# Editing a minibinder against a bacterial SET domain-containing protein

A tryptophan on a loop of the target, a bacterial SET domain-containing protein, lies against both the first and third helices of an 83-residue minibinder.

Target: MLHPHTEVRFISEEIGRGVFATRPIPKGTVVWVQDHFDRVFTEAEVRSLEPVYQEILETYCFRDRCGRWIFCWDNTRYVNHSFSPTCILTPYGFELAVQDIEVGQQITNDYGFFNIIEPFDCIPEEGCQRSRVLPDDILRYADIWDARLAEAFTFFNSVAQPLSGLISKESHDIALAIAKGERNADSIRCCYFAGENACSHA

Starting binder: SDFDDDDDDDAFARLQSLGKDHFNFILLFERRGRPPSSADLDRFFRLAADLDDFANSKSPYAMYARRAYRTLLDDFYFDFLRR

Computed backbone of the complex, before any changes:
Amino acid sequence: MLHPHTEVRFISEEIGRGVFATRPIPKGTVVWVQDHFDRVFTEAEVRSLEPVYQEILETYCFRDRCGRWIFCWDNTRYVNHSFSPTCILTPYGFELAVQDIEVGQQITNDYGFFNIIEPFDCIPEEGCQRSRVLPDDILRYADIWDARLAEAFTFFNSVAQPLSGLISKESHDIALAIAKGERNADSIRCCYFAGENACSHA
Amino acid sequence: SDFDDDDDDDAFARLQSLGKDHFNFILLFERRGRPPSSADLDRFFRLAADLDDFANSKSPYAMYARRAYRTLLDDFYFDFLRR
């Protein structure tokens, strides 16, 4: 479920829709939580579908560390890519704001942490040398994303958390312990899908 | 709590059923080469009414229905009213 102080807006025919903050969202805020309304597909389930439905799932799903396809049911599926994302996925079933997000700013993700299937070309971003998202970008950029997440976690217990009731007790206890400095966050590398047998014995 | 555990189980099953209907509706709009029929639009308005009704309930899951209702209206606006 996406943060309640967001709305979808039309950007352009080229980009389509995007998600925008309607109130200030400070660094360390949970902006999305995986919930019971999200649809989860195995690779076999996806590949058994007609091609038109596979294309739709390829457009909107991300893949978890087990290669399961996660379909976000709400306006989260309209969150656009940026190489300088405002939000980063954690290993704990939620995303954090990794910077202060002002009213009217876009909620963005780096699609490189989504275990995408095929490389895709991105709109060029000023001052950024990346122009493509690759299937294994978690392995390239995990240290950078981990550093941003570690900073954001320090604010987790000091900002308003409208979505905290959706976080599992286990994940919430982990987030609080990280915020208190009682443990380090796990690396976003834990989210990487290494191949078909990644969770065959889990 | 004023909640019965059986009422929570029924509300969760209702949420899951609405979630399947919502997903099937997204597939309908995203499928190229087939415009929605009058029957498809009837299903859309029934889903919207069911989500709105559940959103006004005392269920702890009413928030999901409220957010799904808004998502459904946004999709209708962008896919039908703008085009």

Around this residue, Trp73, the target presents nonpolar side chains such as Phe37, Ile56 and Phe71, along with the basic Arg17 and Arg77. Each mutant is compared with the reference, the best design so far. All structures and effects come from prediction, and real binding may differ.

## Y64R

The predicted effect of Y64R is strongly negative. In the reference, Tyr64 of helix 3 rests against the target's Met1, Asp35 and Leu166, whereas the mutant cannot be placed reliably on the target. A charged side chain probably suits this largely nonpolar spot poorly, even with Asp35 nearby.

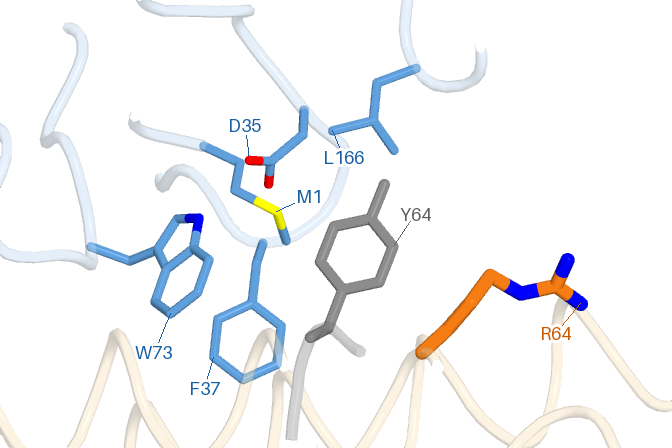
Y64R is overlaid on the reference pose near Met1, Asp35 and Leu166, with the old side chain gray, the new one orange and target residues blue. The close-ups each come from a single predicted structure, whose polar contacts are dashed; the text goes by what most predictions agree on, which may be fewer bonds.

## R67W

R67W, also in helix 3, is predicted to be neutral. Arg67 touches the target's Met1 and Trp73 and hydrogen-bonds to the Leu2 backbone. Tryptophan keeps that packing, spreads onto Leu2 and Pro4, and hydrogen-bonds to target Asp74 instead. The broader contact brings no advantage, so arginine stays.

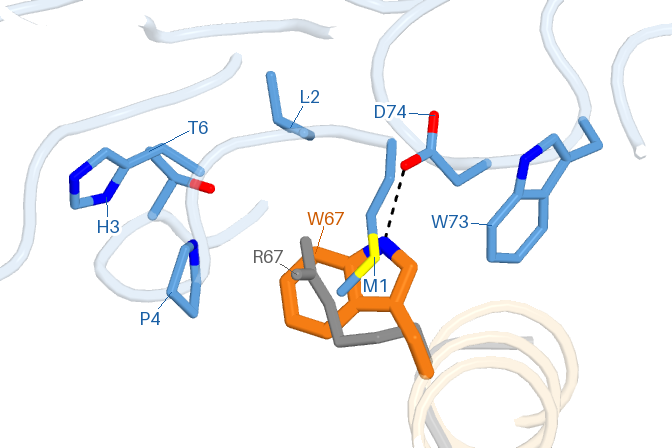
R67W is shown with target Met1, Leu2, Pro4, Trp73 and Asp74.

## E30L

For E30L, the predicted effect is positive. Glu30 in helix 1 lies against the target's Ile56 and Tyr60, hydrogen-bonding to the latter. Leucine gives up that bond, keeps both neighbors and reaches Phe71. It likely fits this hydrophobic patch better than a carboxylate, which is costly to strip of water. This mutant becomes the reference.

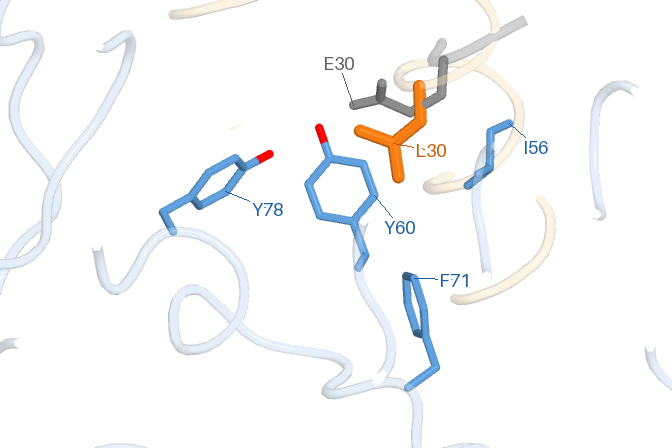
E30L appears beside target Ile56, Tyr60 and Phe71.

## Y64R/D75Y

Together, Y64R and D75Y have a strongly negative predicted effect. No dependable pose emerges. The edits remove both the Tyr64 ring and helix 3's Asp75, which forms salt bridges with target Arg17 and Arg77 and a hydrogen bond to Tyr78. Since Y64R was damaging alone, little can be concluded about D75Y.

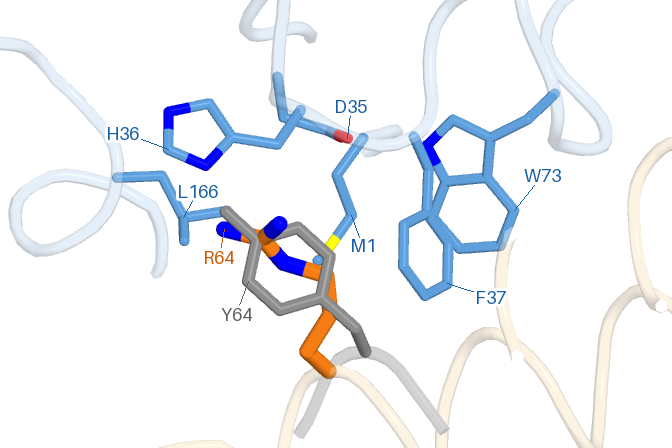
Y64R is shown among target Met1, Asp35, Phe37 and Leu166.

## F78Q

F78Q also has a strongly negative predicted effect. The binder's Phe78, in helix 3, covers the target's strand residues Val8, Arg9, Phe10 and Arg17. With glutamine, the binder's placement becomes uncertain, suggesting that a smaller, polar side chain cannot replace the broad ring.

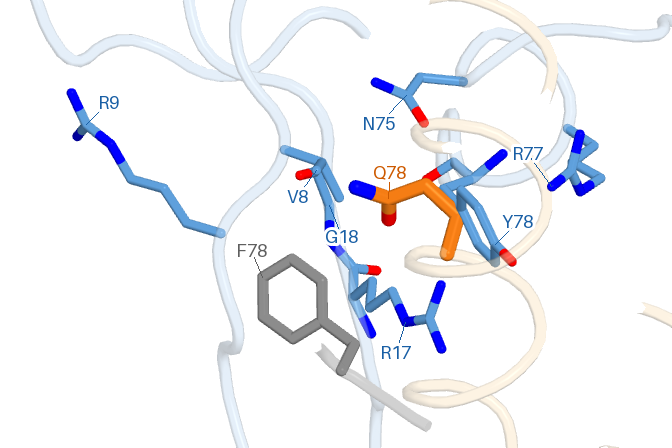
F78Q is overlaid on the reference pose near target Val8, Arg9 and Arg17.

## Y64F

The prediction for Y64F is essentially unchanged. Phenylalanine retains tyrosine's contacts with target Met1, Asp35 and Leu166, though not Phe37. Read alongside Y64R, this suggests that the ring matters and the hydroxyl is dispensable. The reference keeps Tyr64.

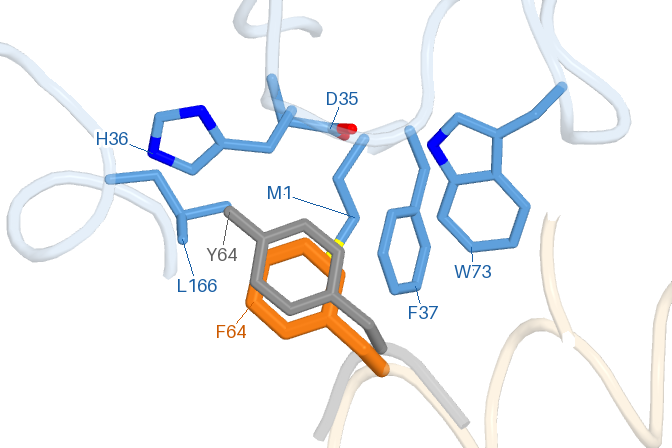
Y64F appears with target Met1, Asp35, Phe37 and Leu166.

## I26Q

I26Q makes no appreciable predicted difference. Ile26 in helix 1 nestles against the target's Phe71, Trp73 and Arg77. Glutamine trades this packing for a hydrogen bond to the Trp73 backbone, which may offset the loss. Isoleucine is retained.

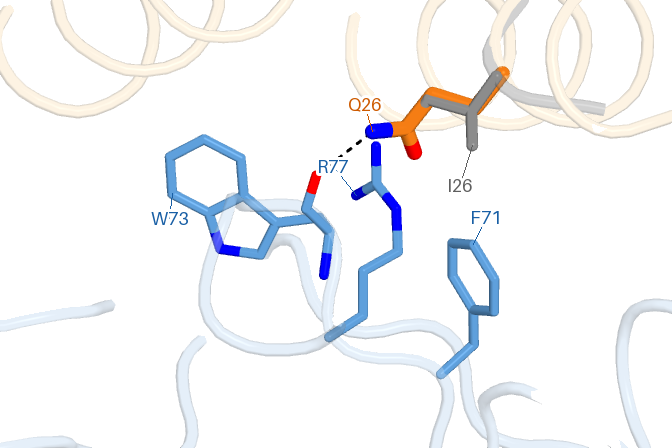
I26Q is shown beside target Phe71, Trp73 and Arg77.

## I26R

With I26R, the predicted effect is strongly negative. The isoleucine's packing is lost, and the complex has no trustworthy arrangement. Because glutamine is tolerated, polarity alone is an unlikely cause. Arginine may be too long, or its charge may repel the target's Arg77.

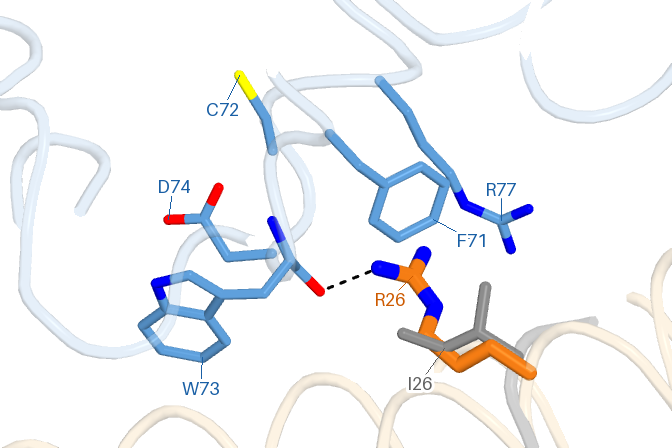
I26R is shown near target Phe71, Trp73 and Arg77.

## R31Y/D79Q

The pair R31Y/D79Q is negative in its predicted effect. In the loop after helix 1, Arg31 touches target Val52, while tyrosine contacts Ile56 instead. In helix 3, Gln79 only grazes target Arg17, with which Asp79 forms a salt bridge. The binder's Asp74 also leaves target Val8. Losing the bridge may contribute, but the edits cannot be separated.

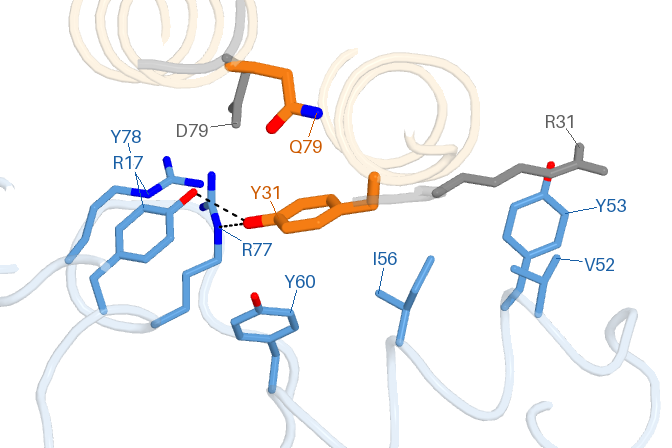
R31Y and D79Q appear with target Val52, Ile56 and Arg17.

## F23W/A68F

A strongly negative effect is predicted for F23W/A68F. In helix 1, Trp23 keeps phenylalanine's contacts with target Arg39, Phe41 and Phe71 but loses Leu57. In helix 3, Phe68 meets the same Phe37 and Trp73 as alanine, and binder Tyr64 loses target Asp35. These modest changes hardly explain the drop, although either larger side chain could crowd the interface.

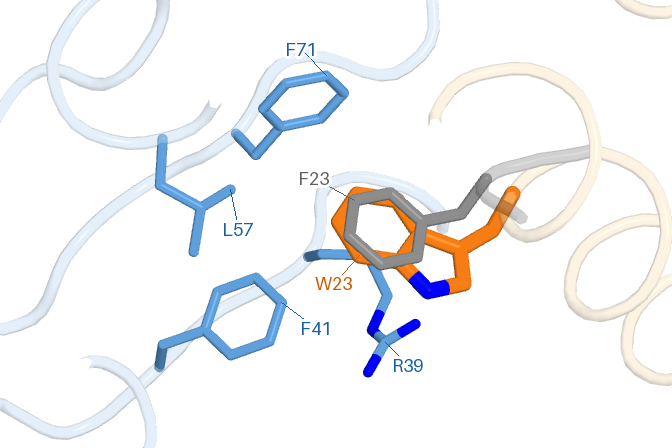
F23W is shown among target Arg39, Phe41, Leu57 and Phe71.

## L27M/D75E

L27M/D75E has a positive predicted effect. In helix 1, Leu27 touches only target Tyr53, whereas flexible methionine also reaches Ile56 and Phe71. Glu75 preserves aspartate's bonds to Arg17, Arg77 and Tyr78 and adds packing against that tyrosine, although binder Asp79 loses its salt bridge. The longer reach of either side chain could be responsible. Both enter the reference.

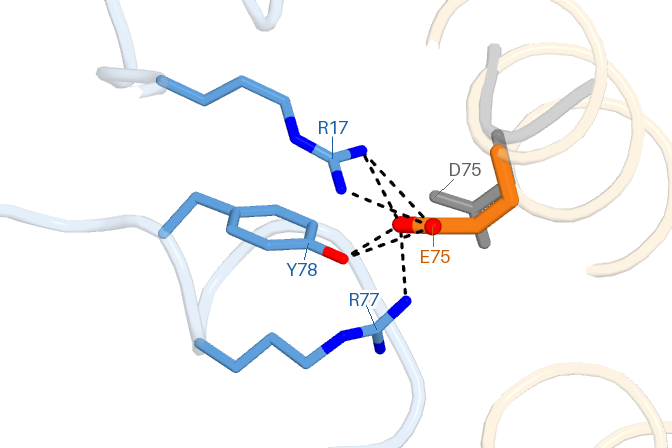
D75E appears with target Arg17, Arg77 and Tyr78.

## K20Q/E75Q

For K20Q/E75Q, the predicted effect is strongly negative. In helix 1, Gln20 hydrogen-bonds to target Arg39, which lysine scarcely reaches. Gln75 hydrogen-bonds to Arg77 and Tyr78 but lacks glutamate's salt bridges, while binder Asp79 regains its bridge to Arg17. Reduced charge pairing is a possible cause, but neither edit is isolated.

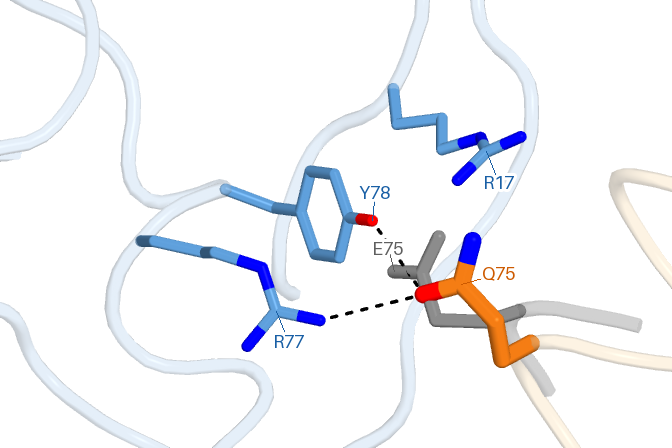
E75Q is shown beside target Arg17, Arg77 and Tyr78.

## G19M

The predicted effect of G19M is positive. Gly19 in helix 1 has almost no contact with target Phe37, whereas methionine lies against both Phe37 and Trp73. Nearby, binder Phe12 gains contact with Phe37 and Ala68 loses it; farther off, Asp79 again pairs with Arg17. Methionine probably fills a hydrophobic gap, and it also favors a helix more than glycine does. The edit is carried forward.

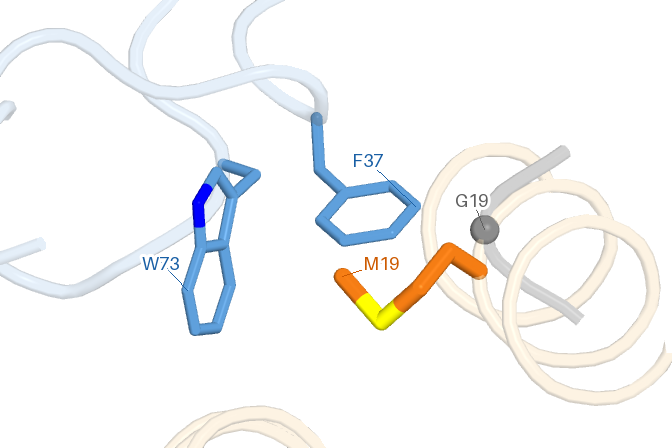
G19M appears next to target Phe37 and Trp73.

## E75A

E75A is neutral in the prediction. Alanine gives up glutamate's salt bridges and hydrogen bond, but binder Asp79 takes over the bonds to target Arg77 and Tyr78, and Phe78 settles against that tyrosine. These neighbors apparently compensate, so lost charge at position 75 cannot simply be blamed for the K20Q/E75Q result. Glu75 remains.

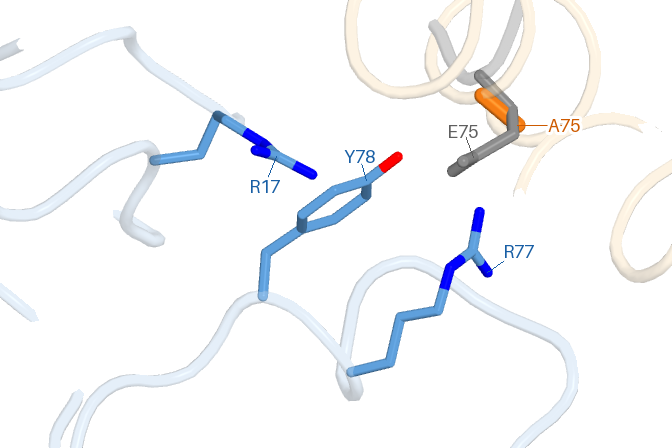
E75A is shown with target Arg17, Arg77 and Tyr78.

## R31A

No real change is predicted for R31A. In this reference, Arg31 contacts target Val52 and Tyr53 and hydrogen-bonds to the tyrosine. Alanine still touches both, suggesting that the long side chain and its bond add little. Arginine is kept.

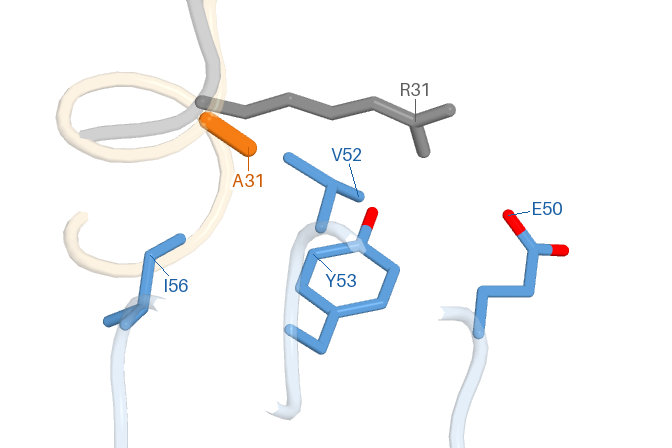
R31A appears beside target Val52 and Tyr53.

## What the target wants from a binder

The best design carries G19M/L27M/E30L/D75E. It is predicted to be far better than the start, and its interface is modelled with confidence.

Final binder: SDFDDDDDDDAFARLQSLMKDHFNFIMLFLRRGRPPSSADLDRFFRLAADLDDFANSKSPYAMYARRAYRTLLDEFYFDFLRR

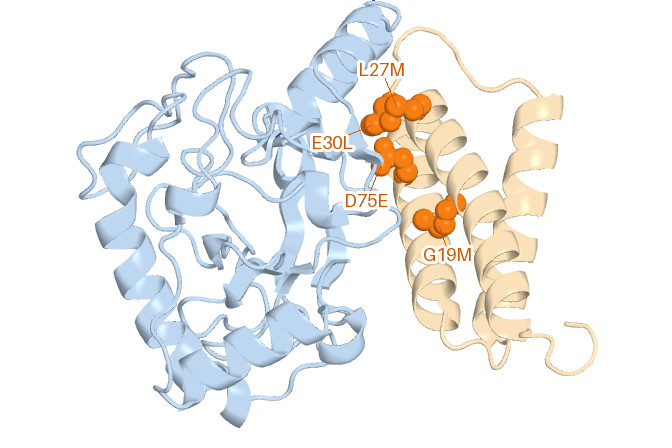
The final complex has the target in pale blue, the binder in pale orange and the edited side chains as orange spheres.

Along helix 1, the predictions favor nonpolar side chains: Met19 against the target's Phe37 and Trp73, and Leu30 against Ile56, Tyr60 and Phe71. Met27 joins this patch, though its benefit is seen only together with Glu75. In helix 3, they favor aromatic rings at position 64, facing Met1 and Leu166, and at position 78, over the strand bearing Val8 and Phe10.

Acidic residues at binder positions 75 and 79 complement the target's Arg17 and Arg77, although alanine serves at 75 when Asp79 is present. Position 31 also accepts alanine, 26 glutamine and 67 tryptophan.

The predictions disfavor arginine at 26 or 64, glutamine at 78, and the combinations F23W/A68F, K20Q/E75Q and R31Y/D79Q.